Client: What surface does this minibinder cover on its target, a bacterial transposase IS200-like domain-containing protein?

Target: MKEESEIRRRRSMRLKDYDYSREGMYFVTVVTHQRTELFGQLDNGQVKLNDFGHLVLLEWEQTAKMRPNIELDQMVIMPNHIHGIIAIIEAKGVCQYAPTKRRSPSQTIGSIIRGFKSTTTSRINKLRNSPGQMVWQRNYYDHIIRNEDDLNEGRRYILNNPFKWHLDKENPANL

Starting binder: DSFFELLSQTDEDTIRKNVGKLMKEFGLHYDDDEEMDEEEYEENIENFEEIILDMRRQLKAQREQ

Consultant: It covers a sheet and a neighboring helix. A short binder strand pairs with the target's edge around Arg138 to Asp142, while binder helices lie against target Phe27, Tyr141, His143 and Tyr157. All structures and outcomes here are computed predictions, with nothing measured experimentally. Each variant is compared with the incumbent, the best design so far.

Client: What does D1Y/F4A/E43L do?

Consultant: It is predicted to weaken binding sharply, and no reliable pose emerges. In the incumbent, binder Phe4 nestles among target Phe27, His143, Asp150, Glu153 and Gly154, a space alanine probably cannot fill. Binder Asp1 offers a backbone hydrogen bond to target Asn147, and binder Glu43 contributes little. Losing the ring is a plausible cause, though not isolated.

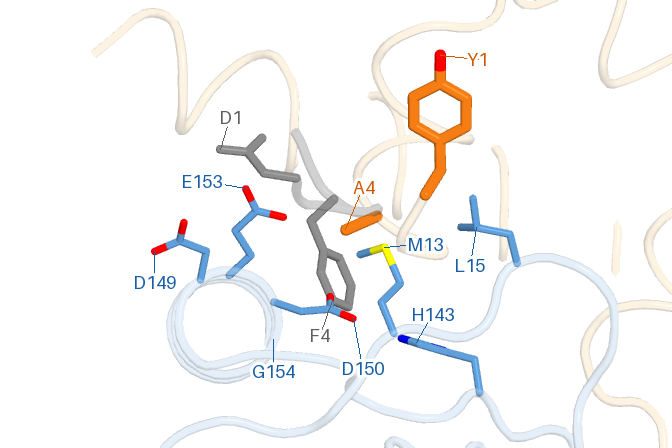
F4A and D1Y near target His143, Asp150 and Glu153, with old side chains gray, new ones orange and target residues blue. In every panel, a dashed line is a polar contact in that particular model; the text counts only contacts that most of the models share.

Client: And D31K/L59Q/R63K?

Consultant: Predicted affinity decreases. Binder Asp31 has a salt bridge to target Lys117 and backbone pairing with Arg138; lysine loses both, perhaps repelled by those positive charges. Binder Gln59 trades leucine's contact with target Tyr157 for a hydrogen bond to Glu153. Binder position 63 stays unengaged.

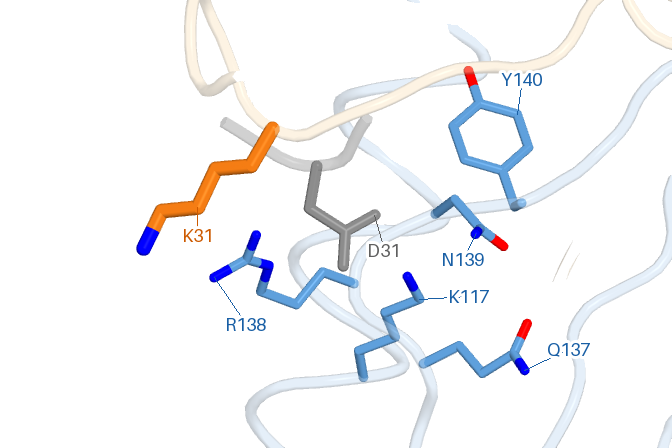
D31K beside target Lys117 and Arg138.

Client: How about E38D/F48L/Q58N/A61M?

Consultant: Predicted affinity decreases steeply, with no dependable placement. Binder Phe48 normally rests against target Tyr141, and binder Gln58 meets target Tyr157 and hydrogen-bonds to Asn161. Smaller side chains may fall short of these partners. Binder positions 38 and 61 have no stable contacts to lose.

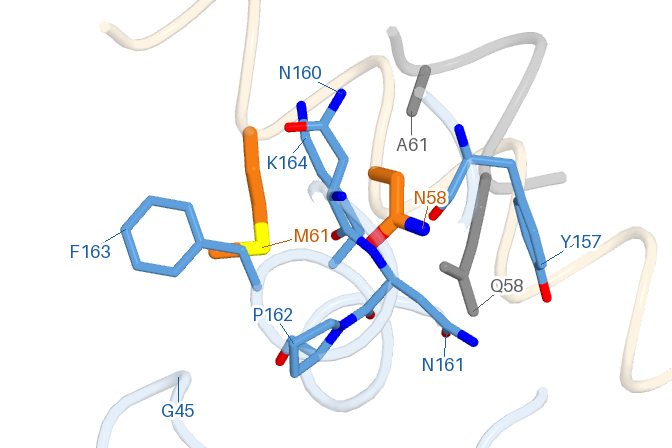
Q58N and A61M laid onto the earlier pose, near target Tyr157, Asn160 and Asn161.

Client: What happens with Y30E?

Consultant: This substitution is predicted to strengthen binding, and the variant becomes the incumbent. Either side chain only grazes target Arg138 and Asn139, so local contacts do not explain the gain. Elsewhere, binder Glu25 gains a salt bridge to target Arg146, and binder Gln62 a hydrogen bond to the backbone of target Tyr157.

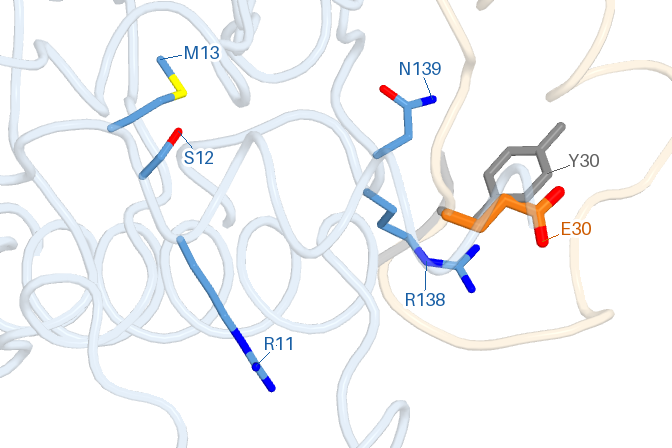
Y30E near target Arg138 and Asn139.

Client: What about F4H/F26I/F48Y?

Consultant: Binding is predicted to weaken greatly, and the pose becomes uncertain. These binder phenylalanines all touch target aromatics: Phe4 and Phe26 meet Phe27 and His143, and Phe48 meets Tyr141. Histidine is more polar, isoleucine lacks the flat ring, and tyrosine adds a hydroxyl, so any could disturb the fit.

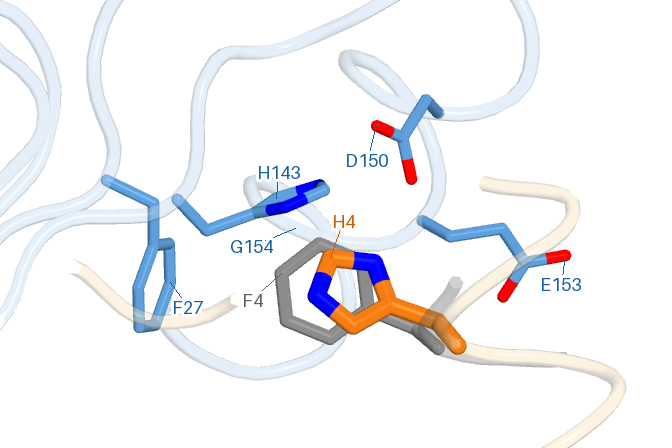
F4H laid onto the earlier pose, among target Phe27, His143 and Glu153.

Client: And F26L/N47E/Q58V?

Consultant: These are predicted to diminish binding severely. The binder shifts, and its Leu26 keeps target His143 but loses Phe27 and Asp142. Binder Glu47 lacks asparagine's hydrogen bond to target Arg35, despite the complementary charge. Binder Val58 reaches target Lys164 and Trp165, but binder Gln62 loses its hold on target Tyr157 and Asn160.

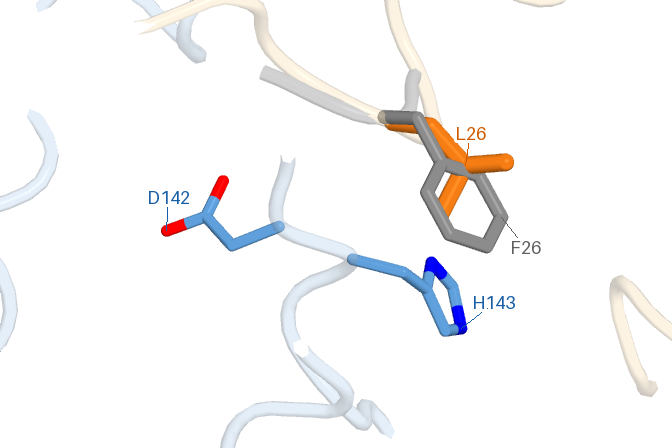
F26L near target Asp142 and His143, with the old binder laid onto the new pose.

Client: How does F4H/E25N/F48M/R63H fare?

Consultant: Predicted affinity decreases drastically, leaving no trustworthy pose. Neutral Asn25 cannot form the binder's salt bridge to target Arg146, while binder Arg63 has no lasting contact to give up. Binder Phe4 and Phe48 are again replaced together, suggesting that at least one matters.

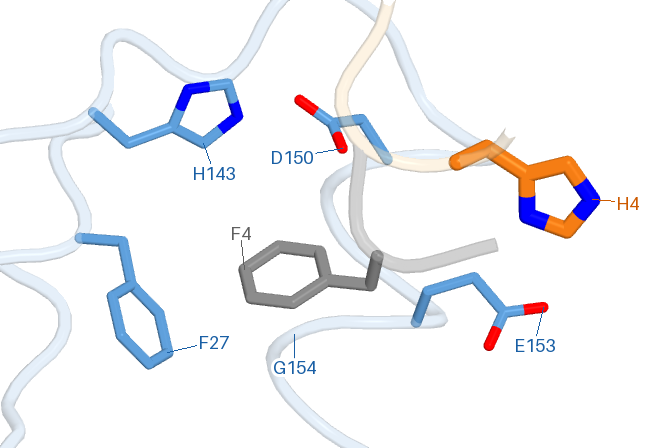
F4H laid onto the earlier pose, beside target Phe27, His143 and Gly154.

Client: What of E30Q/E35Q/I51V/R63E?

Consultant: Predicted affinity is essentially unchanged, so the incumbent stays. Binder Val51 keeps target His81 but loses Val31, while binder Met55 picks up target His83. Binder positions 35 and 63 stay free. Binder Gln30 brushes the same residues as glutamate, hinting that negative charge is not essential there.

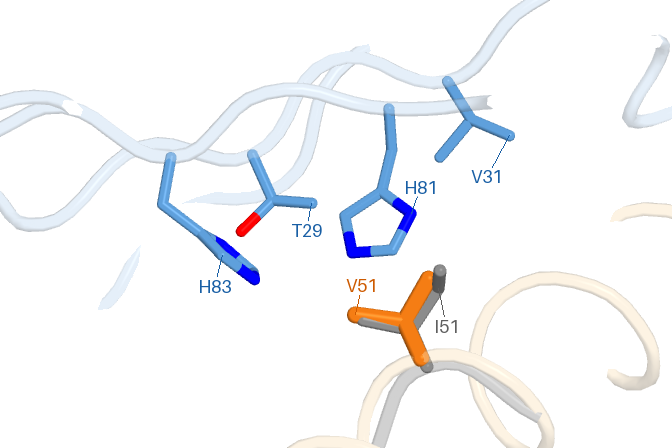
I51V near target Val31, His81 and His83.

Client: And D31H/D32S/D54E?

Consultant: The variant is predicted to boost binding and takes over as incumbent. Binder position 31 leaves target Lys117 and Arg138; as histidine, it pairs with the backbone of target Tyr140, lies against that residue and hydrogen-bonds to Asp142. Binder His29, which held that role at the start, now pairs with target Asp142, and binder Glu30 hydrogen-bonds to target Asn139. The strand seems to slide along by two residues. Binder Ser32 gives up a salt bridge to target Arg138, and position 54 loses its faint contacts. The new pairing may outweigh the lost salt bridges.

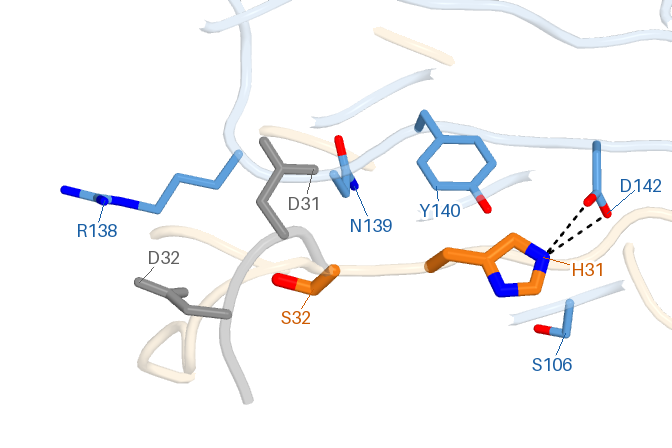
D31H and D32S along target Arg138 to Asp142, with the old binder laid onto the new pose.

Client: What does Y41K do?

Consultant: It leaves predicted affinity about level and is not carried forward. Neither residue holds a stable target contact. Other contacts shuffle, with binder Asp33 switching its salt bridge from target Arg114 to Lys117, to no net effect.

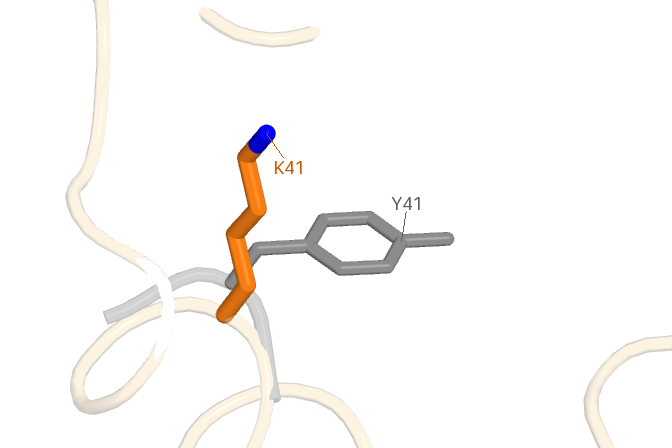
Y41K, with no target residue close enough to draw.

Client: How about F26L/G27D/H31D?

Consultant: That is predicted to weaken binding. The pose shifts, and binder Asp31 returns to target Lys117 and Arg138, while binder His29 loses its pairing with target Asp142. Binder Asp27 pairs there instead, bringing like charges together, and binder Leu26 leans on target His143. This reversal supports the idea that position 31 helps set the strand's alignment.

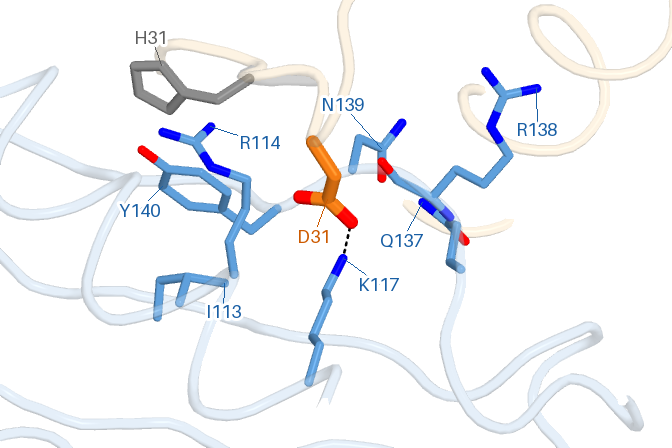
H31D near target Lys117 and Arg138, with the old binder laid onto the new pose.

Client: And F26N/N47Q/F48W/Q62L?

Consultant: Predicted affinity decreases. Binder Gln47 hydrogen-bonds to target Gln137 instead of Arg35, and binder Leu62 loses glutamine's bond to the backbone of target Tyr157, moving toward Arg156. Binder Trp48 keeps target Thr29 and Tyr141, and position 26 still just skims target His143. Binder Ile51 and Met55 also shed contacts, so the cause is unclear.

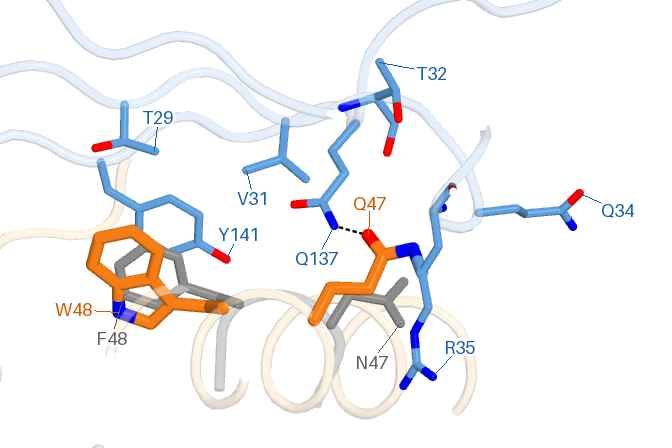
N47Q and F48W near target Thr29, Arg35, Gln137 and Tyr141.

Client: What about S2T/L28V/I45L/A61K?

Consultant: Predicted affinity increases, making this the incumbent. Binder Thr2 touches target Asp149 as well as Asp150, and binder position 28 moves from target His143 to Tyr141, where compact valine may sit better. Binder Phe4 regains target His143. Binder position 45 remains marginal and 61 unengaged, but no substitution can be credited alone.

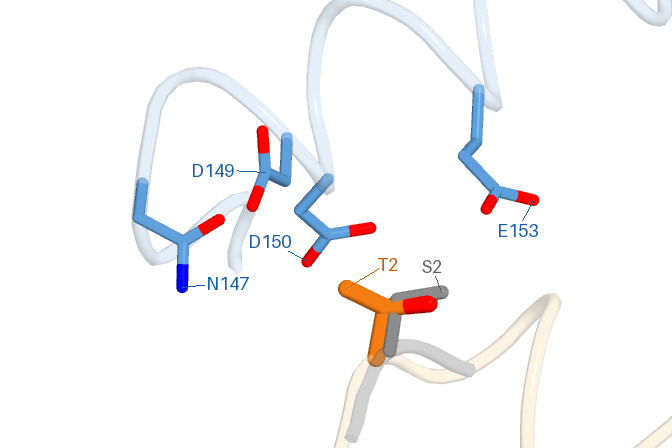
S2T beside target Asp149 and Asp150.

Client: And E5K/V28L/S32D/N44D?

Consultant: Together they are predicted to diminish binding. Binder Lys5 removes a like-charge clash with target Glu153 but gains no partner. Binder Leu28 swings from target Tyr141 back to His143, binder Asp32 loses serine's contact with target Asn139, and binder Asp44 loses a backbone hydrogen bond to target Tyr141. Binder His31 also lets go of target Asp142, suggesting a looser strand.

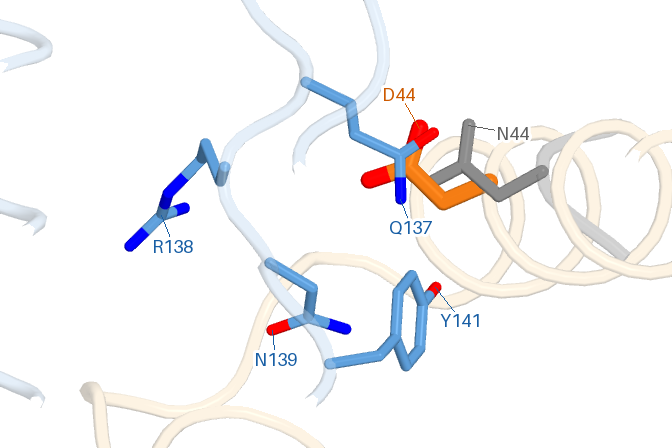
N44D near target Gln137 and Tyr141.

Client: How does H29N/S32N/D33W turn out?

Consultant: A large decrease in affinity is predicted. The binder shifts, and its Asn29 touches target Tyr140 instead of pairing with Asp142. Binder Trp33 forfeits the salt bridge to target Arg114, and binder Glu30 loses target Asn139 and Tyr141. Binder Asn32 gains a hydrogen bond to target Asn139, apparently too little to compensate.

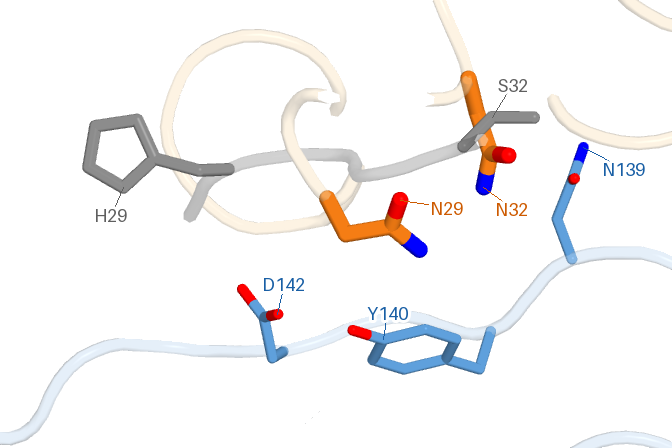
H29N and S32N near target Asn139, Tyr140 and Asp142, with the old binder laid onto the new pose.

Client: What does E5D/N47F/I51N/R63Y do?

Consultant: It is predicted to weaken binding substantially. Binder Phe47 reaches target Val31 and His81 but cannot make asparagine's hydrogen bonds to Arg35 and Gln137. Binder Asn51 hydrogen-bonds to target His81 but loses nonpolar Val31. Binder Tyr63 drops the salt bridge arginine now makes to target Glu153, and Asp5 sits clear of the target. Swapping polar and nonpolar character at 47 and 51 may mismatch both sites.

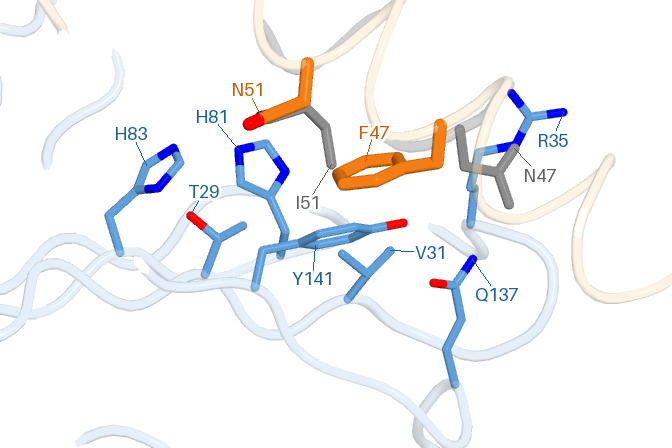
N47F and I51N near target Val31, Arg35, His81 and Gln137.

Client: Which design is best overall?

Consultant: The one carrying Y30E, D31H/D32S/D54E and S2T/L28V/I45L/A61K. It has a confidently modelled interface and is predicted to bind far more strongly than the start.

Final binder: DTFFELLSQTDEDTIRKNVGKLMKEFGVHEHSDEEMDEEEYEENLENFEEIILEMRRQLKKQREQ

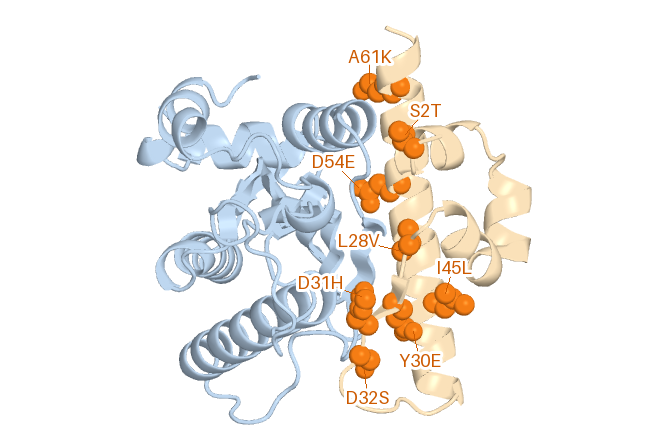
The final complex, with the target pale blue, the binder pale orange and side chains that differ from the start as orange spheres.

Client: So what does this target want from a binder?

Consultant: The predictions favor a paired strand flanked by nonpolar contacts, though most evidence comes from combined substitutions. On the strand, they favor binder His29 and His31 along target Asp142 and Tyr140, glutamate or perhaps glutamine at 30, serine at 32, and valine at 28 against target Tyr141. Acidic binder residues at 33, 34 and 40 complement target Arg114 and Arg138.

In the binder's helices, they favor phenylalanine at 4, by target Phe27 and His143, and at 48, against target Tyr141. Aliphatic binder residues at 51, 55 and 59 cover target Val31, His81 and Tyr157, while binder Asn44 and Asn47 supply hydrogen bonds and Gln58 and Gln62 line target Tyr157 and Asn160.

They disfavor replacing binder Phe4, Phe26, Asn47 or Phe48, putting a charged residue at 31, or making 51 polar. An added contact is no assurance of higher predicted affinity, particularly when the strand's pairing is disturbed.